Student: The target is a matrixin family metalloprotease from the Terrabacteria group. Its site comprises an exposed strand and the helices beside it.

Target sequence: MSYSNTWYGLYQRCGGMCMYIKLNSRTINRDASNFANFVTSTLVHEFGHALNLAHNSGTSIMNTSRNRNSMTKPQPHDVSDVNAYY

The starting 66-residue minibinder: MVKTKTIDFGDVKIVIRADKDKGIIEIKISSKNGDPSSPTKLARPLFNQDSPEFREILDFALRNAQ

Predicted starting complex, target first:
Amino acid sequence: MSYSNTWYGLYQRCGGMCMYIKLNSRTINRDASNFANFVTSTLVHEFGHALNLAHNSGTSIMNTSRNRNSMTKPQPHDVSDVNAYY
Amino acid sequence: MVKTKTIDFGDVKIVIRADKDKGIIEIKISSKNGDPSSPTKLARPLFNQDSPEFREILDFALRNAQ
Repeated sequence: MSYSNTWYGLYQRCGGMCMYIKLNSRTINRDASNFANFVTSTLVHEFGHALNLAHNSGTSIMNTSRNRNSMTKPQPHDVSDVNAYY
Repeated sequence: MVKTKTIDFGDVKIVIRADKDKGIIEIKISSKNGDPSSPTKLARPLFNQDSPEFREILDFALRNAQ
């Protein structure tokens, strides 16, 4: 296994003035059938966390069971959630 | 080997580090001016894929991931 086999992306705040997003290229390479889409899906999901979106179970970029090979954009639910906050 | 890209994006600095040996791509978004809201405000156009900076981040990640 690569460096870690438990995650594709991580979001971490660093105090009040910065954030980290990390991509695990080894787990993404292991599991992706469309690598570019999988990376894109993972990035957008972590940017959703940066906007204070929580995981959910619907048709959503924040659904952890989504098909990362095909869902690469915020869905209408995600747009509504962001608009409700901002 | 670690490869690094820096992007200035409004009031934030984006530093992307690709560590191929660890298989980790790290993106740090930090406030240039100490405003704690700046990274969050700039995350919205990245989330919506509405800025060229999103493409820069993605292209760097794809180029440097195996």

Tutor: Every structure and effect here comes from prediction, and none from measurement. The binder's third strand pairs with the target strand, while its two helices rest against the target's helices. Each mutant edits the baseline, the best binder so far.

Student: Do lysine 22 to glutamate, proline 36 to alanine, proline 39 to leucine and arginine 44 to lysine strengthen or weaken the complex?

Tutor: They do neither, as modelled. In the first helix, Leu39 gains packing on target Met17, Cys18 and Met19, while Ala36 loosens from target Gly16. Lys44, still long and positive, keeps the hydrogen bond to target Asn83. The baseline stays.

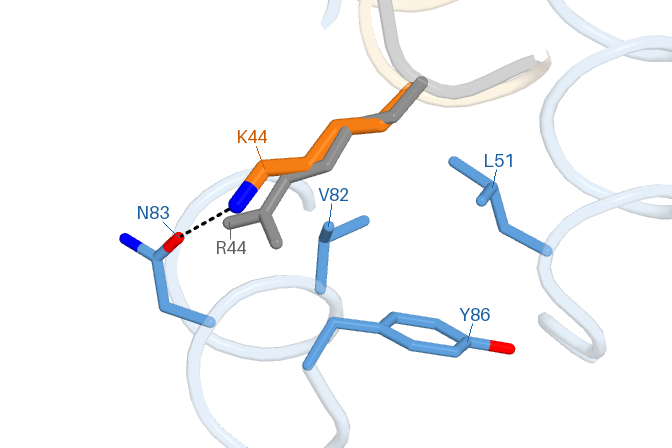
Arginine 44 to lysine near target Val82 and Asn83, with the old side chain gray, the new orange and the target blue. These views use one predicted model apiece and draw its polar contacts as dashes; the text goes by what most predictions agree on, which may be fewer bonds.

Student: How does affinity change with isoleucine 24 to serine, alanine 43 to glutamine, glutamine 49 to histidine and leucine 62 to glycine?

Tutor: Predicted affinity falls. Ser24 gives up target Trp7 and Asn24, and Gly62 largely vacates target Phe35, Ala36 and Val39. That lost packing probably outweighs the contacts Gln43 and His49 add.

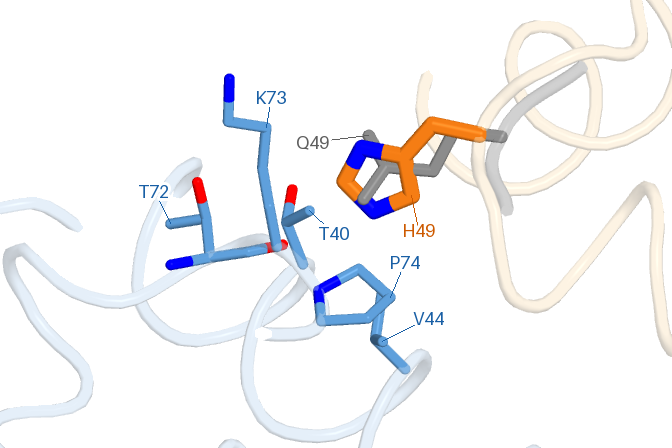
Glutamine 49 to histidine near target Val44, Thr72 and Lys73.

Student: Does the mutant with glutamate 26 to arginine, arginine 44 to glutamate, and leucines 58 and 62 to phenylalanine weaken or strengthen association?

Tutor: Neither, in the prediction. Despite its reversed charge, Arg26 still lies against target Tyr20 and Lys22. Glu44 loses target Val82 and Asn83, while the two new rings together cover Leu62's former hydrophobic patch.

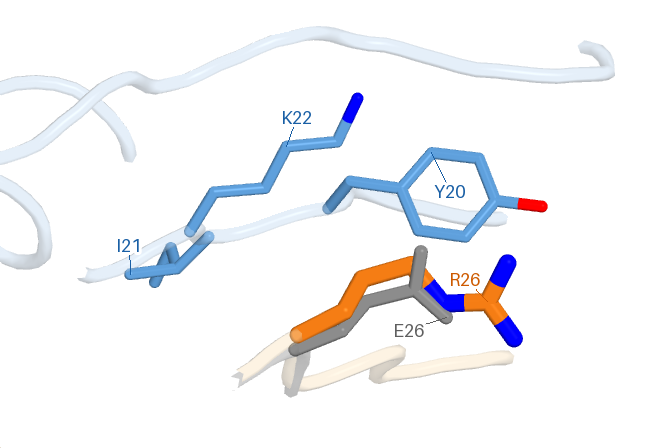
Glutamate 26 to arginine beside target Tyr20 and Lys22.

Student: Do isoleucine 27 to methionine, phenylalanine 47 to tyrosine, glutamine 49 to asparagine and alanine 65 to proline strengthen or weaken the complex?

Tutor: They weaken the modelled complex. Binder Phe47, on the first helix, fills a largely hydrophobic target pocket including Val44, Leu51, Pro74 and Val82. Tyrosine loses target Leu53 and Asp78, so its hydroxyl may fit poorly, though the other edits could contribute.

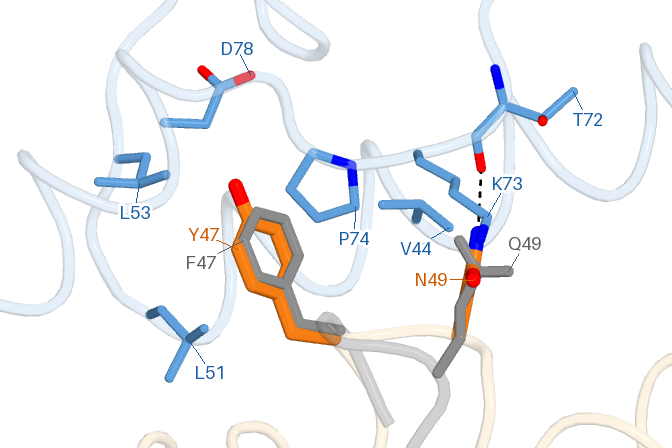
Phenylalanine 47 to tyrosine and glutamine 49 to asparagine near target Leu53, Thr72 and Asp78.

Student: Describe the affinity change from glutamate 26 to aspartate, isoleucine 27 to leucine, isoleucine 29 to glutamate and leucine 58 to phenylalanine.

Tutor: Predicted affinity falls sharply. The strands stay paired, but Leu27 loses packing on target Ile21, and Asp26 withdraws from target Tyr20. Glu29 puts a charge against nonpolar target Met19, which is probably costly.

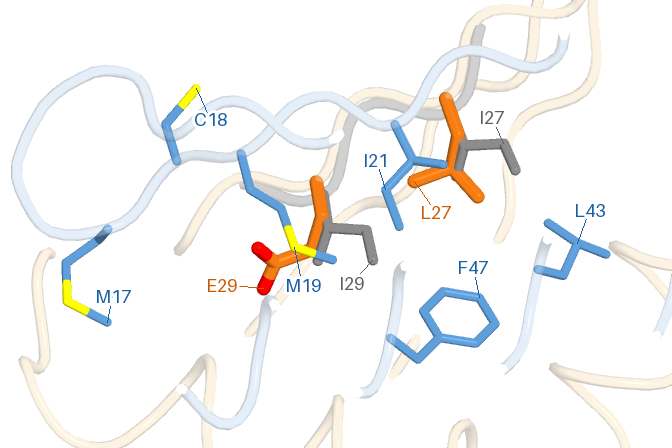
Isoleucine 29 to glutamate and isoleucine 27 to leucine near target Met19 and Ile21.

Student: Do serine 30 to leucine, alanine 61 to lysine, leucine 62 to phenylalanine and glutamine 66 to valine weaken or strengthen association?

Tutor: They greatly weaken predicted association. Lys61, on the second helix, brings a charged side chain against target Leu23, and Val66 loses the backbone hydrogen bond to target Asn29. Either may hurt, but the contacts don't clearly explain so large a drop.

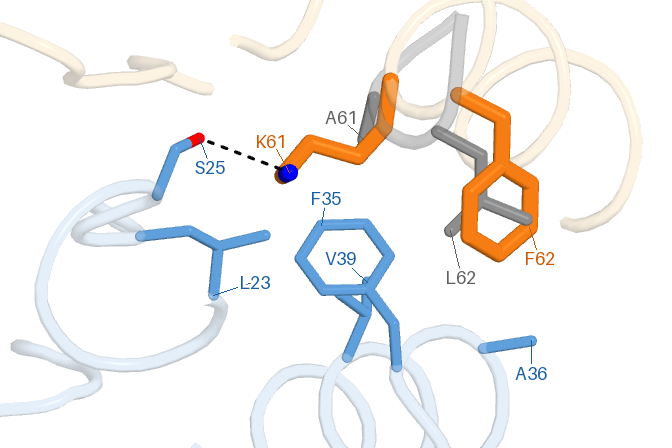
Leucine 62 to phenylalanine and alanine 61 to lysine near target Leu23 and Phe35.

Student: Is the complex stronger or weaker with lysine 20 to aspartate, glutamate 26 to tyrosine, isoleucine 29 to valine and phenylalanine 54 to isoleucine?

Tutor: Weaker, as computed. Val29 still touches target Met19, but Ile54, on the second helix, no longer reaches target Val44, and packing thins elsewhere along the strand. The smaller side chains may underfill the interface.

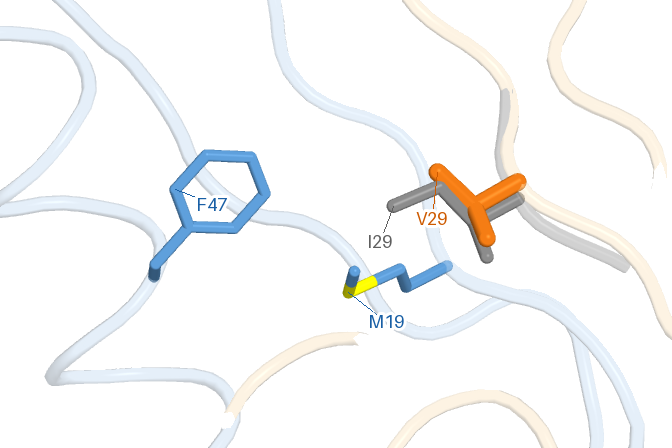
Isoleucine 29 to valine near target Met19 and Phe47.

Student: What happens to affinity with lysine 22 to aspartate, threonine 40 to methionine, glutamine 49 to aspartate and isoleucine 57 to asparagine?

Tutor: Predicted affinity falls. Met40 trades target Tyr86 for Ala50. In the loop between the binder's helices, Asp49 loses the hydrogen bond to target Thr72's backbone, and polar Asn57 abandons target Leu43. These losses may add up.

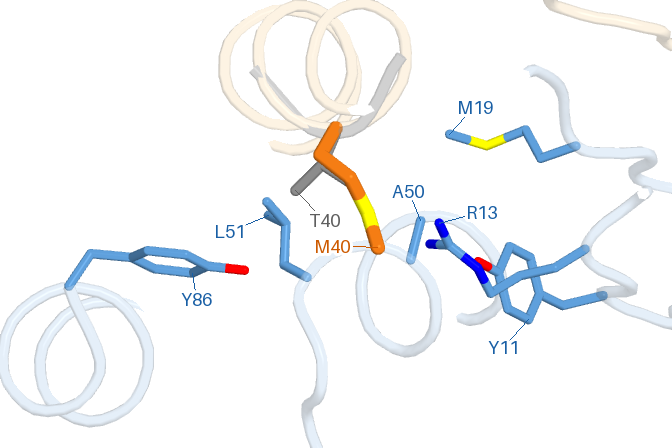
Threonine 40 to methionine near target Ala50 and Tyr86.

Student: Do glutamate 26 to lysine, lysine 28 to methionine, arginine 44 to glutamate and phenylalanine 54 to methionine weaken or strengthen association?

Tutor: They are predicted to weaken it. Met28 loses target Cys18, and flexible Met54 shifts from target Val44 to Leu43. An earlier mutant tolerates similar charge reversals at binder positions 26 and 44, so suspicion falls on the methionines.

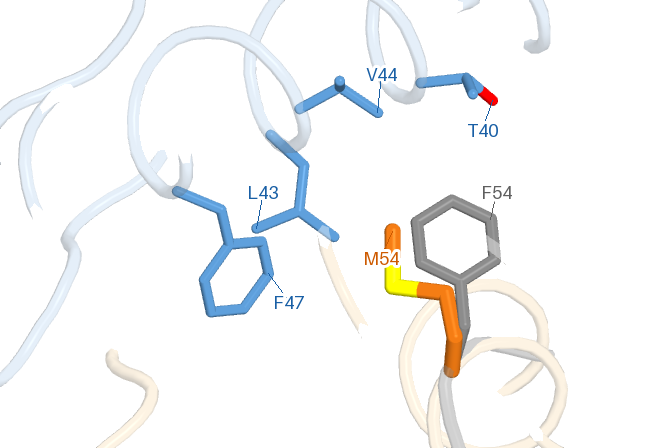
Phenylalanine 54 to methionine near target Leu43, Val44 and Phe47.

Student: Do aspartate 21 to glutamate, arginine 44 to glycine, glutamine 49 to glutamate and alanine 65 to glutamine strengthen or weaken the complex?

Tutor: Neither, as modelled. Gly44 and Glu49 give up hydrogen bonds to target Asn83 and Thr72. Gln65 gains one to target Ser25, which, with new packing on target Met19, may compensate.

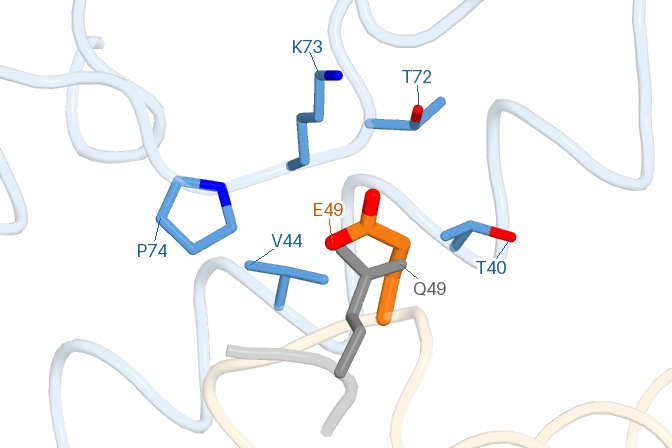
Glutamine 49 to glutamate near target Thr72 and Lys73.

Student: Describe the affinity change from aspartate 21 to tyrosine, serine 30 to tyrosine, phenylalanine 47 to histidine and leucine 62 to arginine.

Tutor: Predicted affinity falls. Both tyrosines preserve existing contacts, but His47 retains only target Leu51 and Pro74, suggesting that a smaller, polar ring suits the pocket poorly. Arg62 also loses target Phe35.

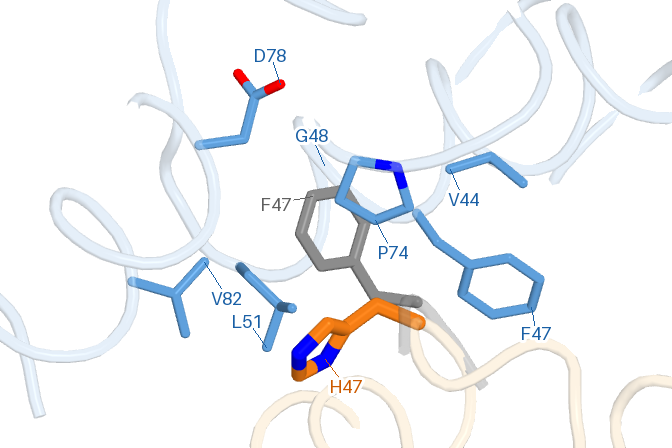
Phenylalanine 47 to histidine among target Leu51, Pro74 and Val82.

Student: Do isoleucine 24 to histidine, isoleucine 25 to tryptophan, glutamate 26 to isoleucine and phenylalanine 47 to tryptophan weaken or strengthen association?

Tutor: They weaken computed association. Trp25 newly reaches target Phe35 and Val39, while Trp47 hydrogen-bonds to target Val44's backbone but loses target Gly48 and Ile61. Contacts alone don't explain the decline; the bulkier rings may strain the fit.

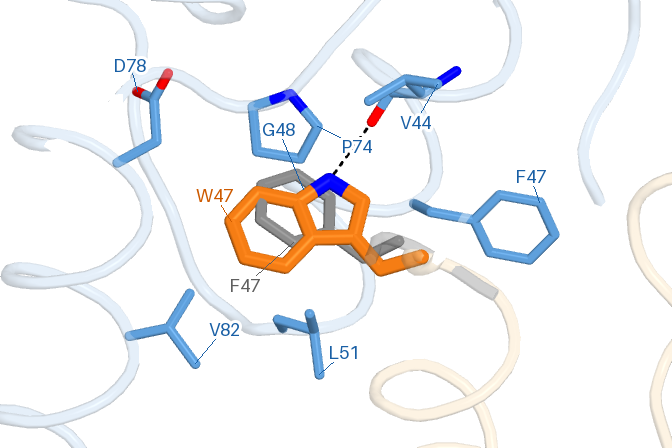
Phenylalanine 47 to tryptophan among target Val44, Gly48 and Leu51.

Student: Do isoleucine 29 to phenylalanine, aspartate 35 to lysine, proline 39 to leucine and arginine 44 to lysine strengthen or weaken the complex?

Tutor: They strengthen the predicted complex, and all four enter the baseline. Phe29 extends beyond target Met19 to Ile21 and Phe47, plausibly filling hydrophobic space between the target's strand and helix. Lys35 grazes target Met17, and Lys44 adds a hydrogen bond to target Tyr86's backbone. Leu39 and Lys44 also occur in the neutral first mutant, which points toward Phe29 without isolating it.

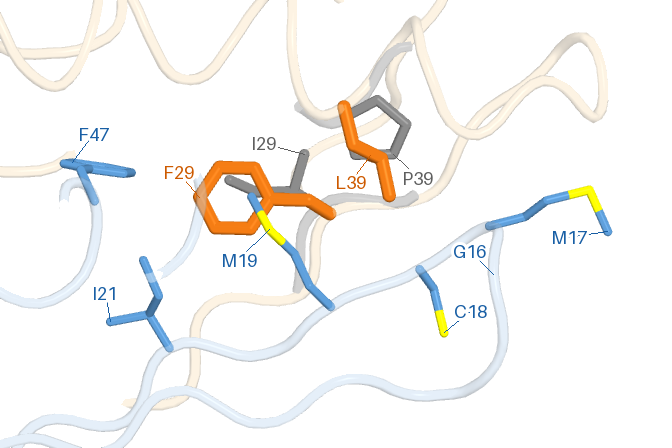
Isoleucine 29 to phenylalanine and proline 39 to leucine near target Met17, Met19, Ile21 and Phe47.

Student: How does affinity change with isoleucine 25 to valine, proline 36 to alanine, leucine 46 to alanine and phenylalanine 54 to tyrosine?

Tutor: Predicted affinity rises, and these edits join the baseline. Val25 restores packing on target Leu23. Ala46 still touches target Phe47, while Tyr54 leaves it but keeps target Leu43 and Val44. Trimming side chains may let the surfaces settle together, though no single edit can be credited.

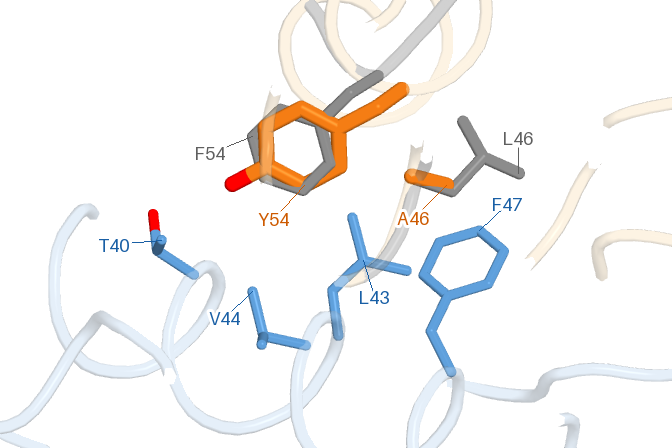
Phenylalanine 54 to tyrosine and leucine 46 to alanine near target Leu43, Val44 and Phe47.

Student: Do glutamate 26 to aspartate, serine 31 to tryptophan, alanine 36 to asparagine and leucine 58 to histidine weaken or strengthen association?

Tutor: They weaken it, as modelled. Trp31 adds target Cys18, and Asn36 and His58 hydrogen-bond to target Arg13 and Thr40, respectively. However, binder Leu39 loses target Met17 and Cys18, so the new polar bonds may not repay lost hydrophobic packing.

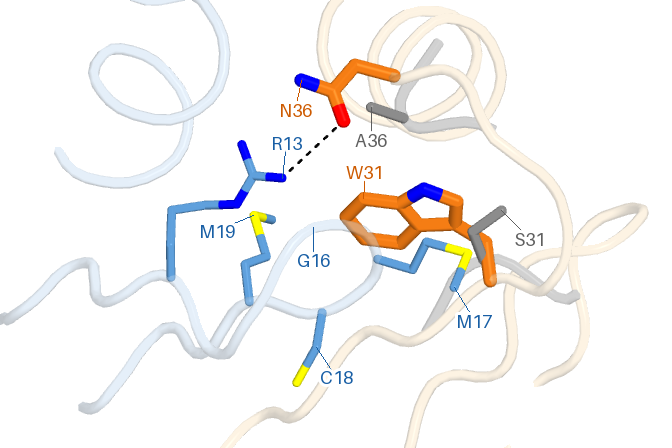
Serine 31 to tryptophan and alanine 36 to asparagine near target Arg13, Met17 and Cys18.

Student: Do aspartate 21 to asparagine, phenylalanine 47 to valine, alanine 65 to methionine and glutamine 66 to leucine strengthen or weaken the complex?

Tutor: They weaken the predicted complex. Val47 reaches only target Phe47 and Leu51, probably leaving much of the pocket empty. Met65's added packing on target Leu23, Phe35 and Val39 apparently cannot compensate.

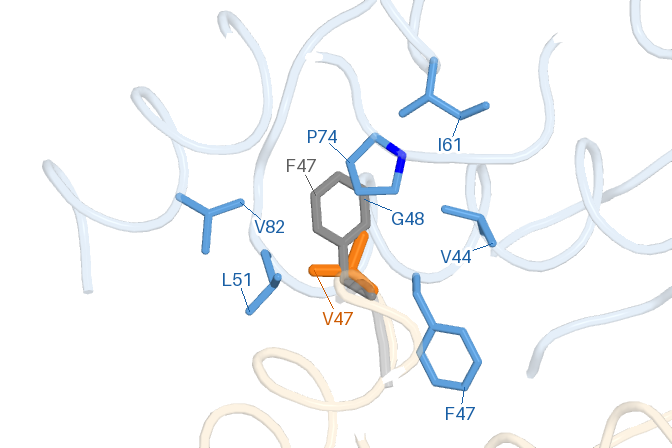
Phenylalanine 47 to valine among target Phe47, Leu51 and Pro74.

Student: Which design is best overall?

Tutor: The baseline carrying Val25, Phe29, Lys35, Ala36, Leu39, Lys44, Ala46 and Tyr54. It is predicted to bind far better than the start, with a confidently modelled interface.

Its sequence: MVKTKTIDFGDVKIVIRADKDKGIVEIKFSSKNGKASSLTKLAKPAFNQDSPEYREILDFALRNAQ

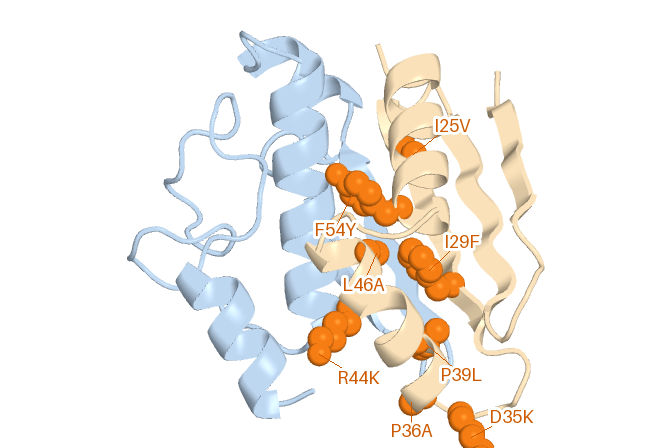
The final complex, with the target pale blue, the binder pale orange and side chains that differ from the start as orange spheres.

Student: What does this target want from a binder?

Tutor: The predictions favor a binder strand paired with the target's from Met17 to Ser25, presenting hydrophobic side chains at binder positions 25, 27 and 29, with phenylalanine at 29. On the helices, they favor binder Phe47 in the pocket, an aromatic ring at 54 against target Leu43 and Val44, and nonpolar residues at binder positions 57, 58 and 62. Binder positions 26 and 44 appear tolerant of either charge.

Since the edits come in groups, each preference is an inference. On that footing, the predictions argue against replacing binder Phe47, putting charge at 29 or 61, stripping the side chain from 62, or trading hydrophobic packing for extra hydrogen bonds.